# Minibinder design against an RTX toxin-activating lysine-acyltransferase

The target is an RTX toxin-activating lysine-acyltransferase from Rhodospirillales.

Target sequence: MTSAQNTETTAQQEQPGPVEMLGQISWLMMQSPAHKHFFYADAEWLIMPALIQKQFRVFRKDGQPVAYASWAHLNEEAEQRIMQGIIRLKPSEWNAGDRLWLIDLVAPFGGEEEILQQLREQVFKEEKIKTLQPAPDGNGMAVVEW

Starting binder sequence: RRIVEIMNMTEEEREELVREIRRLARRRIRRIVRRNGGNDDDLRRRLERHFERILRELGSPLALYRFLSSLQ

Structure prediction before any mutation:
């Protein structure tokens, strides 16, 4: 391991473990009006499958988490349910097919478009990804493809 | 990027979604009050006010669907 000038002051691992990641993601959700009212138990269906499947990314600025994204590879049945507003996935559905969807994007400090572009370039290798968003007029939902 | 489908929601459909959310929340509140001794009208009213504040903050249909999922 190569020492850099200031790395000797760090005693922790480079990658957080699953418990630390859950804490950071939960902290981001607390900052988000769309997410802050979830129950603690909702982590079981909302966060943990993404962590277990390694289908997530935490974005950082100056070492601090600023955004969280999760994605799934859905089969046709799960995709149709999401489009109808039934957004809770079974853990087995997170990697059940070839339909790539962004499941959650928690960016309480902004920058959603830049984050999606980074995911597309760096993680999905320019494959198209679908998201659910509020409809443009606020009356419903829209599927947006990136 | 592009929009590939719009799933519009009528006012009636939104009202139905909110009614279902309220139904599930009342069920949860009843369970909480029972576990805490039952007949605690002050606790029930506080939980109901808190729930209605959450609903006011959740504005969009997507946020309402997410909250519905957490109540089921």
């Amino acid at each position: 391991m190569t020492s850099a000038q200031n790395t000797e002051t760090t005693a922790q691992q480079e990658q957080p473990g699953p418990v630390e990641m859950l804490g950071q993601i939960s902290w981001l959700m607390m900052q988000s009006p769309a997410h802050k009212h979830f129950f603690y138990a909702d982590a079981e269906w909302l966060i943990m499958p993404a962590l277990i499947q390694k289908q997530f990314r935490v974005f950082r600025k100056d070492g601090q988490p600023v955004a969280y994204a999760s994605w799934a590879h859905l089969n046709e049945e799960a995709e149709q349910r999401i489009m109808q507003g039934i957004i809770r996935l079974k853990p087995s559905e997170w990697n059940a097919g070839d339909r790539l969807w962004l499941i959650d994007l928690v960016a309480p400090f902004g920058g959603e478009e830049e984050i999606l572009q980074q995911l597309r370039e760096q993680v999905f290798k320019e494959e198209k990804i679908k998201t659910l968003q509020p409809a443009p007029d606020g009356n419903g939902m829209a599927v947006v493809e990136w | 990027r592009r929009i590939v489908e719009i799933m519009n929601m009528t006012e009636e459909e939104r009202e139905e979604l909110v009614r279902e959310i309220r139904r599930l929340a009342r069920r949860r509140i009843r369970r909480i009050v029972r576990r805490n001794g039952g007949n605690d009208d002050d606790l029930r009213r506080r939980l109901e006010r808190h729930f209605e504040r959450i609903l006011r903050e959740l504005g969009s249909p997507l946020a309402l669907y997410r909250f519905l999922s957490s109540l089921q």

All structures and binding outcomes described here are computed predictions, and none has been measured.

## The first strand and the helical face

The first design carries the binder mutations Glu57→Lys/Leu62→Val. Glu57, in helix 2, hydrogen-bonds to target His37, while Leu62, in helix 3, rests on target Leu132, Gln133 and Met141. The design ranks about level with the starting binder, which remains the incumbent, the best design so far and the basis for the next. Lys57 only grazes His37, and Val62 trades Leu132 for target Pro134, so neither lost contact seems essential.

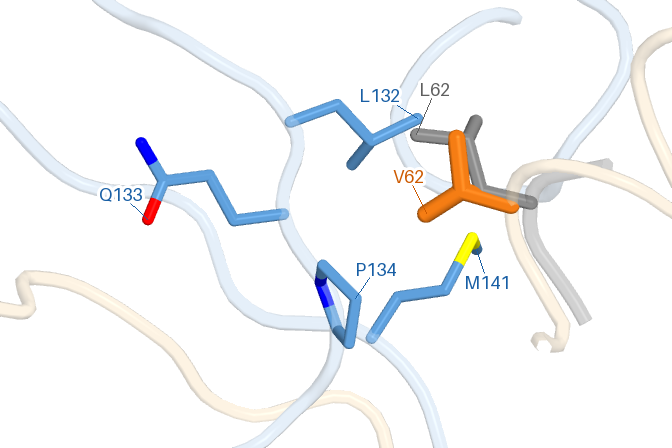
Leu62→Val beside target Leu132, Gln133, Pro134 and Met141, with the old side chain gray, the new one orange and target residues blue. Each close-up shows one of several predicted models, with close polar atoms joined by dashes; the text follows the consensus of the predictions, so the two can differ.

Next comes Met7→Tyr/Arg66→Phe. Met7, in the binder's first strand, touches target Met83, Met141, Ala142 and Val143 and shares a backbone hydrogen bond with Met141. Arg66, in helix 3, lies against target Phe38 and Ile87 and forms a salt bridge with target Asp104. This design ranks far worse. It cannot be placed reliably on the target, so its contacts are unknown. A rigid ring may fit poorly where flexible methionine sat, or losing the arginine may be costly.

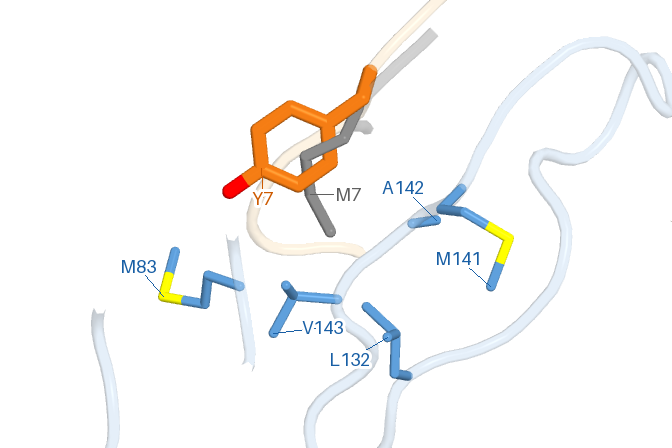
Met7→Tyr among target Met83, Leu132, Met141, Ala142 and Val143.

Glu5→Asp/Arg66→Glu reverses the charge of that arginine and shortens Glu5, which touches target Val143 and pairs with its backbone. The modelled interface deteriorates sharply, and no dependable binding arrangement emerges. Glutamate could be repelled by target Asp104, and aspartate is generally a poor strand former, but the two effects cannot be separated.

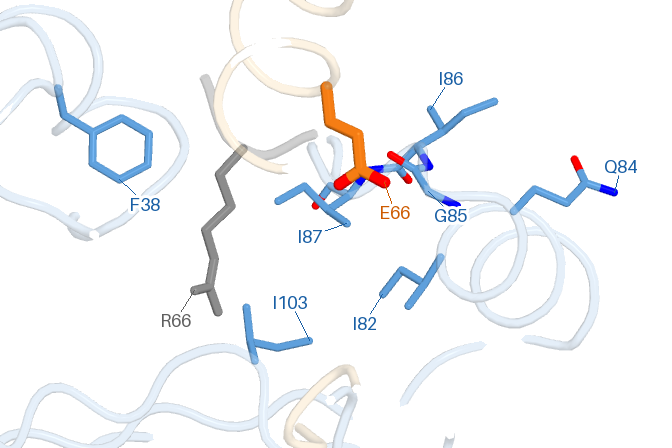
Arg66→Glu, laid onto the incumbent's pose, near target Phe38, Gly85, Ile87 and Ile103.

In Met7→Val/Ile54→His, the strand methionine that reaches target Met83 changes together with Ile54, a helix 2 residue lying against target His37. The result ranks worse. Its position on the target is uncertain, leaving no contacts to explain the drop. Valine may be too short for the methionine's site, or histidine too polar to replace isoleucine.

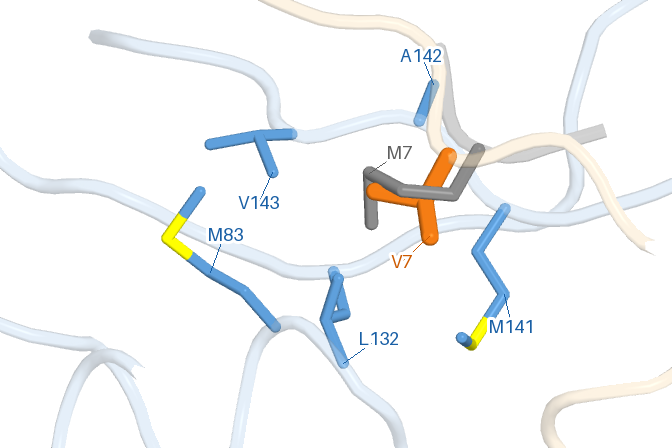
Met7→Val with target Met83, Met141, Ala142 and Val143.

Pro61→Ala acts alone at the start of helix 3, where the proline sits against target Gly140. The modelled interface improves, and this design becomes the incumbent. Ala61 touches the same glycine, so the contacts do not explain the gain. A smaller, less constrained residue may let the end of the helix settle more comfortably.

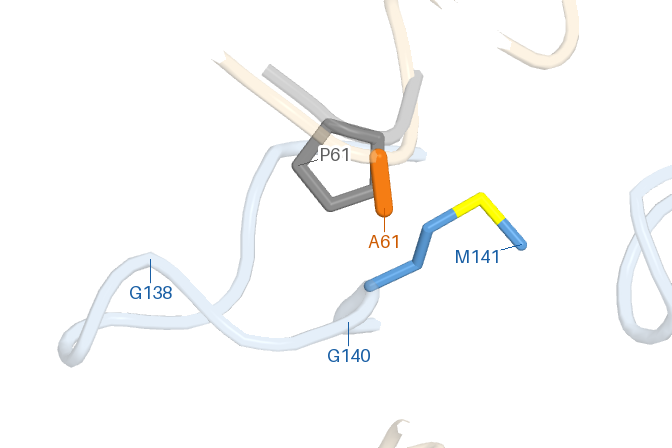
Pro61→Ala next to target Gly138, Gly140 and Met141.

With Ala61 in place, Met7→Leu/Ser69→Ala alters the methionine on the target's Met83 and Met141 patch and a helix 3 serine that touches target Trp45. The ranking is essentially unchanged, and neither mutation is kept. Leu7 preserves the backbone bond and most of the packing but misses target Ala142, and binder Glu5 loses contact with Met83. Ala69 reaches target Ile87 as well as Trp45. Small gains and losses may cancel.

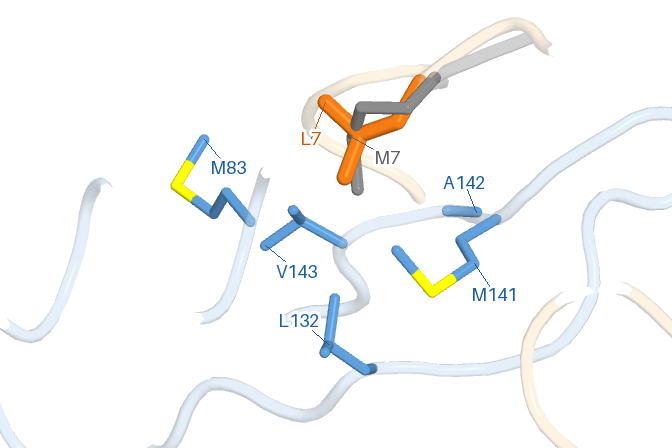
Met7→Leu amid target Met83, Leu132, Met141, Ala142 and Val143.

## The helices beside target Phe39 and Trp45

Ser70→Val replaces a helix 3 residue that touches target Phe39 and hydrogen-bonds to target Asp42. The design ranks worse than the incumbent. Valine meets both Phe38 and Phe39 of the target, but the hydrogen bond is gone and binder Leu71 loses its contact with Phe39. Added nonpolar surface apparently does not compensate for taking a polar partner away from Asp42.

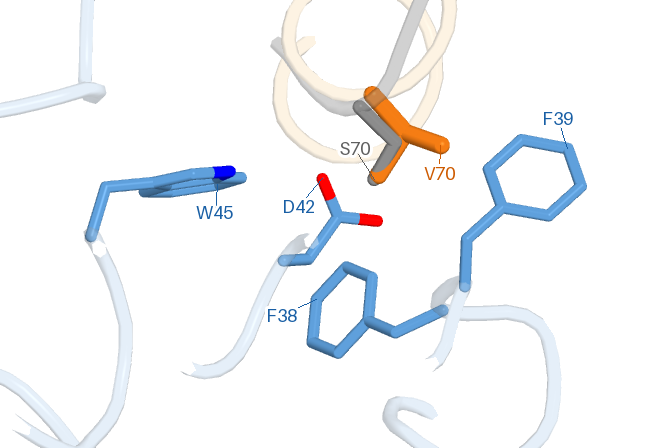
Ser70→Val facing target Phe38, Phe39, Asp42 and Trp45.

Leu58→Ala/Ser69→Ala pairs a loop position that has no consistent target contact with the serine on target Trp45. This combination ranks better, and both alanines are carried forward. Ala58 likewise makes no lasting contact. Ala69 nestles against target Trp45 and Ile87 and gains a backbone hydrogen bond to target Arg88, although binder Arg66 leaves target Phe38. Alanine favors helices and plausibly suits this nonpolar spot, but it brought no net gain alongside Leu7, so the credit belongs to the pair.

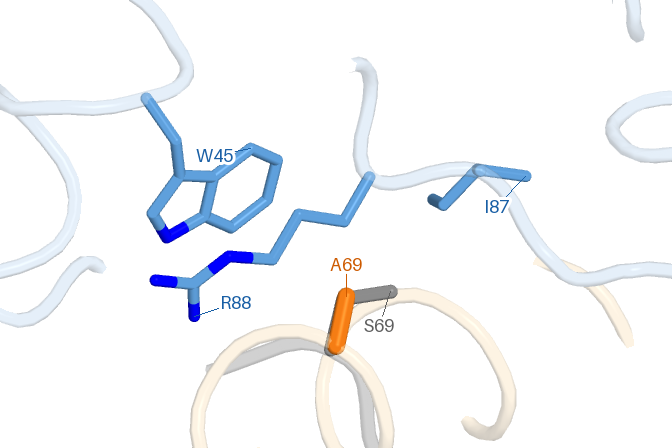
Ser69→Ala beside target Trp45, Ile87 and Arg88.

Ile54→Val trims one carbon from a side chain that now touches both His37 and Phe39 of the target. The modelled interface holds steady, and the incumbent keeps isoleucine. Val54 retains only His37, while binder Phe67 picks up a contact with that histidine, perhaps offsetting the loss.

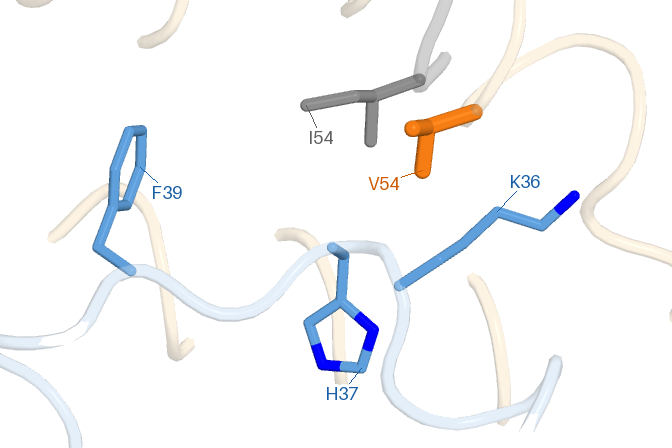
Ile54→Val near target Lys36, His37 and Phe39.

## The N-terminal segment and helix 3

Glu5→Tyr puts an aromatic ring at a strand position that lies on target Met83 and Val143 and pairs with the Val143 backbone. The design ranks worse. Tyr5 makes the same contacts, so they offer no explanation. Tyrosine generally suits strands, which suggests that its bulk or the missing charge is responsible.

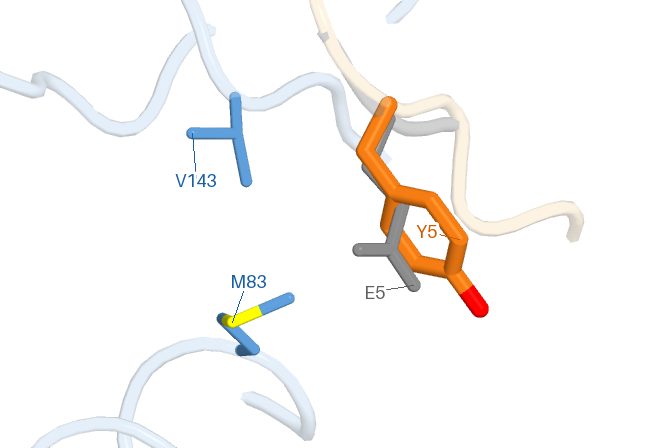
Glu5→Tyr alongside target Met83 and Val143.

Arg1→Leu/Phe67→Met changes the binder's first residue, which lies across target Val144 and Trp146, and a helix 3 ring that touches target Phe39. Here the modelled interface deteriorates. Leu1 keeps the arginine's partners, but Met67 has no stable target contact. Binder Phe51 and Ser70 also lose Phe39, with Ser70 shifting to target Phe38, and a salt bridge from binder Glu57 to target Lys36 disappears. Phe67 may help organize this region, though neither mutation is tested alone.

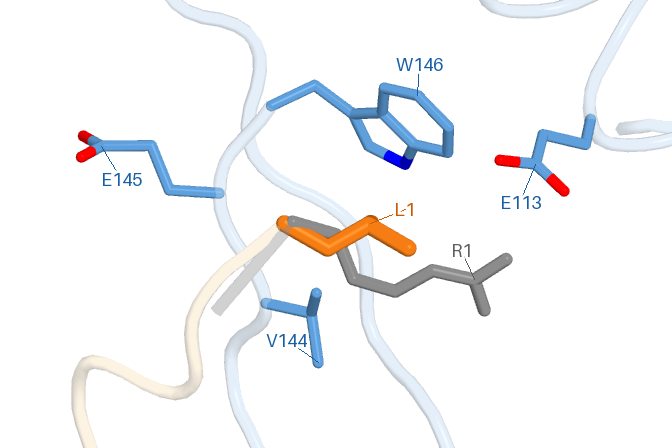
Arg1→Leu with target Glu113, Val144, Glu145 and Trp146.

Arg28→Lys/Leu68→Arg involves positions in helices 1 and 3, neither of which consistently reaches the target in the incumbent. The design ranks better and takes over as incumbent with both mutations. Lys28 leans on target Phe39, Arg68 hydrogen-bonds to the backbone of target Gly85, and binder Phe67 gains a contact with target His37. Arginine's long side chain is well suited to donating a hydrogen bond to a loop carbonyl, but either mutation could contribute.

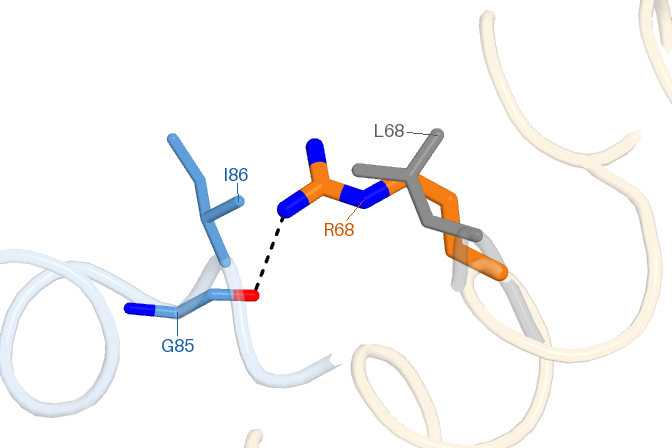
Leu68→Arg next to target Gly85 and Ile86.

The next design is Met9→Gln/Leu71→Phe. Met9, in the loop after the strand, bonds backbone to backbone with target Asn139, and Leu71 only brushes target Phe39. It ranks worse than the incumbent. Gln9 keeps the backbone bond and Phe71 settles against Phe39, but binder Phe67 loses target His37. The larger ring may disturb its neighbors, or methionine may have a role that the contacts do not reveal.

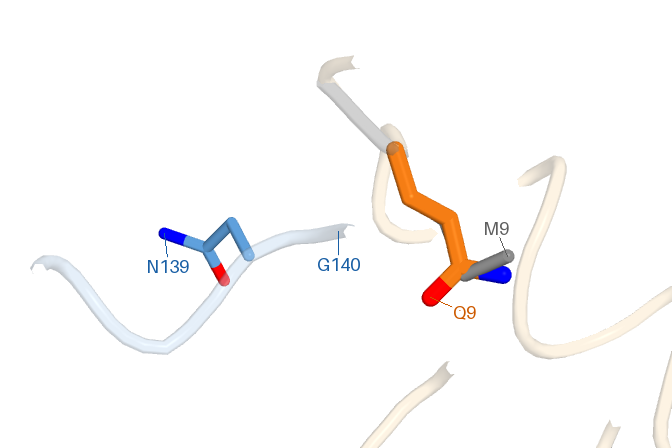
Met9→Gln beside target Asn139 and Gly140.

Arg1→Met/Ile3→Pro replaces the residue on target Val144 and Trp146 along with a strand isoleucine that touches target Pro136. The modelled interface deteriorates severely. Met1 keeps the same partners, whereas Pro3 loses Pro136 and merely skims target Ala142, Val143 and Val144. Proline is the likelier cause, since it lacks a backbone NH and tends to distort strands, and its binder neighbors Arg2 and Val4 both pair with the target's backbone.

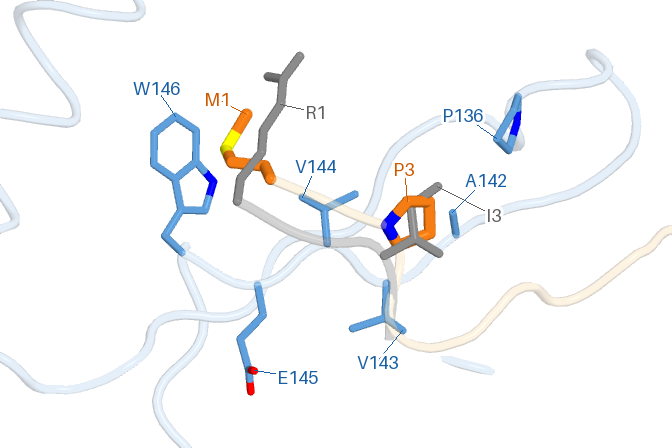
Arg1→Met/Ile3→Pro along target Pro136 and Ala142 through Trp146.

Arg68→Tyr exchanges the side chain that hydrogen-bonds to the backbone of target Gly85. This single mutation ranks worse. Tyr68 lacks that bond and makes only glancing contact with target Ile86. Neither leucine nor tyrosine engages this loop as arginine does, which supports the idea that the hydrogen bond is useful.

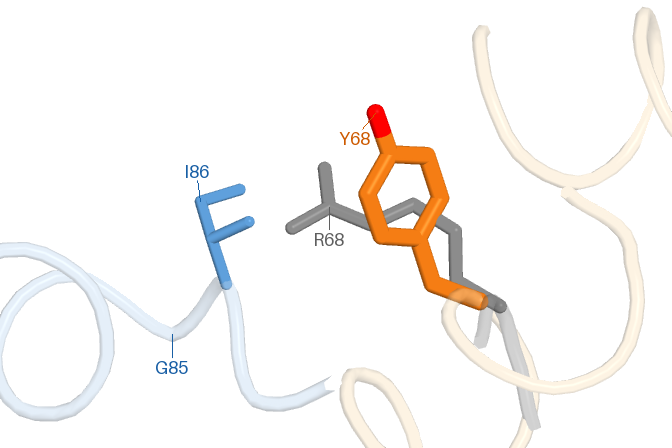
Arg68→Tyr near target Gly85 and Ile86.

Met7→Leu/Asn8→Ser revisits the methionine on the target's nonpolar patch together with its neighbor, which lightly touches target Asn139 and Gly140. The ranking hardly moves, and the incumbent stays. Ser8 is as peripheral as the asparagine. Leu7 again holds target Met83, Met141 and Val143 without Ala142, and binder Glu5 again loses Met83. Leucine appears to be an adequate substitute for methionine here.

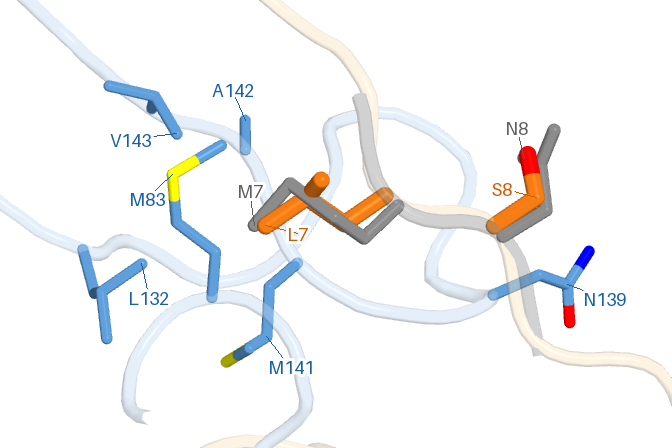
Met7→Leu/Asn8→Ser with target Met83, Asn139, Met141, Ala142 and Val143.

Tyr65→Lys/Ala69→Ser changes two residues a turn apart in helix 3. Tyr65 covers target Gly85 and Met141, while Ala69 touches target Trp45 and Ile87 and has a backbone hydrogen bond to target Arg88. The modelled interface deteriorates. Lys65 keeps the tyrosine's partners, but Ser69 retains only Trp45. That fits a preference for alanine at position 69, although replacing a broad ring with a charged chain beside Met141 could also be costly.

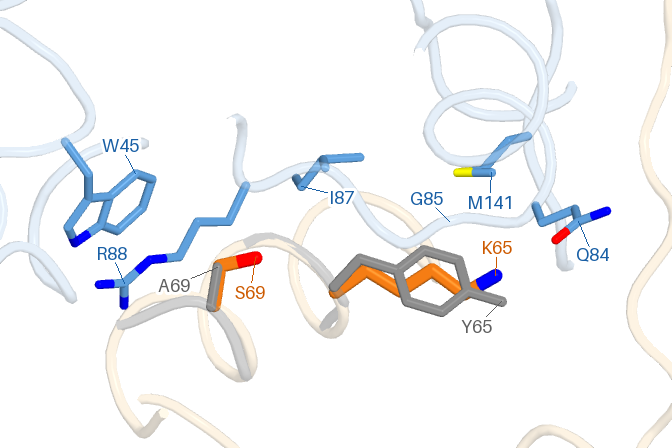
Tyr65→Lys/Ala69→Ser among target Trp45, Gly85, Ile87, Arg88 and Met141.

Ser70→Gly removes the side chain that rests on target Phe39 and hydrogen-bonds to target Asp42. The design ranks worse. Gly70 makes only faint contact with those residues and target Trp45. Both valine and glycine lack serine's hydroxyl, making the lost Asp42 bond the simplest shared explanation. Glycine may also loosen the helix.

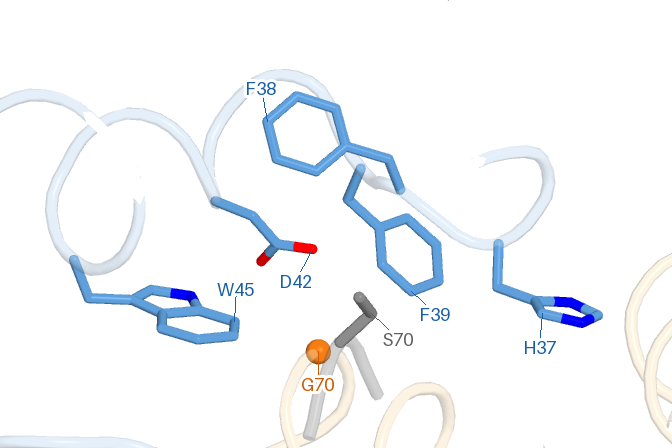
Ser70→Gly facing target Phe39, Asp42 and Trp45.

## The whole interface

The best design overall is the incumbent carrying Arg28→Lys/Leu58→Ala/Pro61→Ala/Leu68→Arg/Ser69→Ala. It ranks far better than the starting binder, and its interface is predicted with confidence.

Final binder sequence: RRIVEIMNMTEEEREELVREIRRLARRKIRRIVRRNGGNDDDLRRRLERHFERILREAGSALALYRFRASLQ

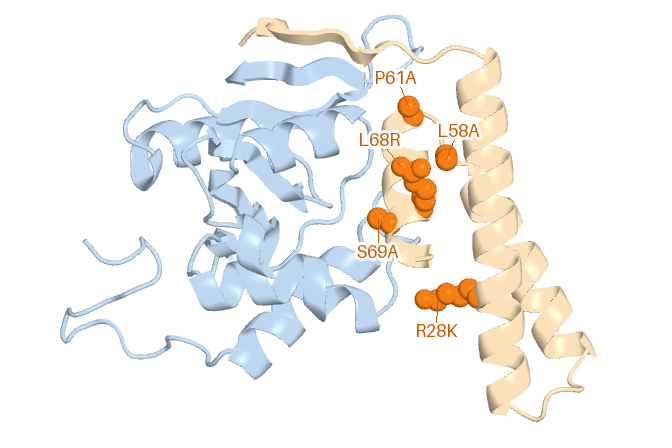
The final complex, with the target pale blue, the binder pale orange and side chains that differ from the start as orange spheres.

The predictions favor a binder that pairs a strand with the target's Met141 to Glu145 segment. Binder residues 2, 4, 5 and 7 supply the backbone hydrogen bonds, and Arg2 adds a salt bridge to target Glu145. Position 7 appears to want a flexible nonpolar side chain, methionine or leucine, for the patch around target Met83. Glutamate is preferred over tyrosine at position 5.

Helix 3 carries much of the remaining interface. The favored pattern has alanine at 61 against target Gly140, an aliphatic residue at 62 and tyrosine at 65 over target Met141, and arginine at 66 beside target Ile87. It continues with arginine at 68 for the target's Gly85 backbone, alanine at 69 against target Trp45, and serine at 70 for target Asp42. Binder Lys28, Phe51, Ile54 and Phe67 cover the target's His37 and Phe39 loop. Single mutations support the choices at 61, 68 and 70, while the others are less certain.

The predictions argue against removing the hydrogen-bonding side chains at binder positions 68 and 70, even in exchange for more nonpolar surface. With the caution that paired mutations require, they also disfavor proline within the strand, tyrosine or valine at position 7, and phenylalanine or glutamate in place of Arg66.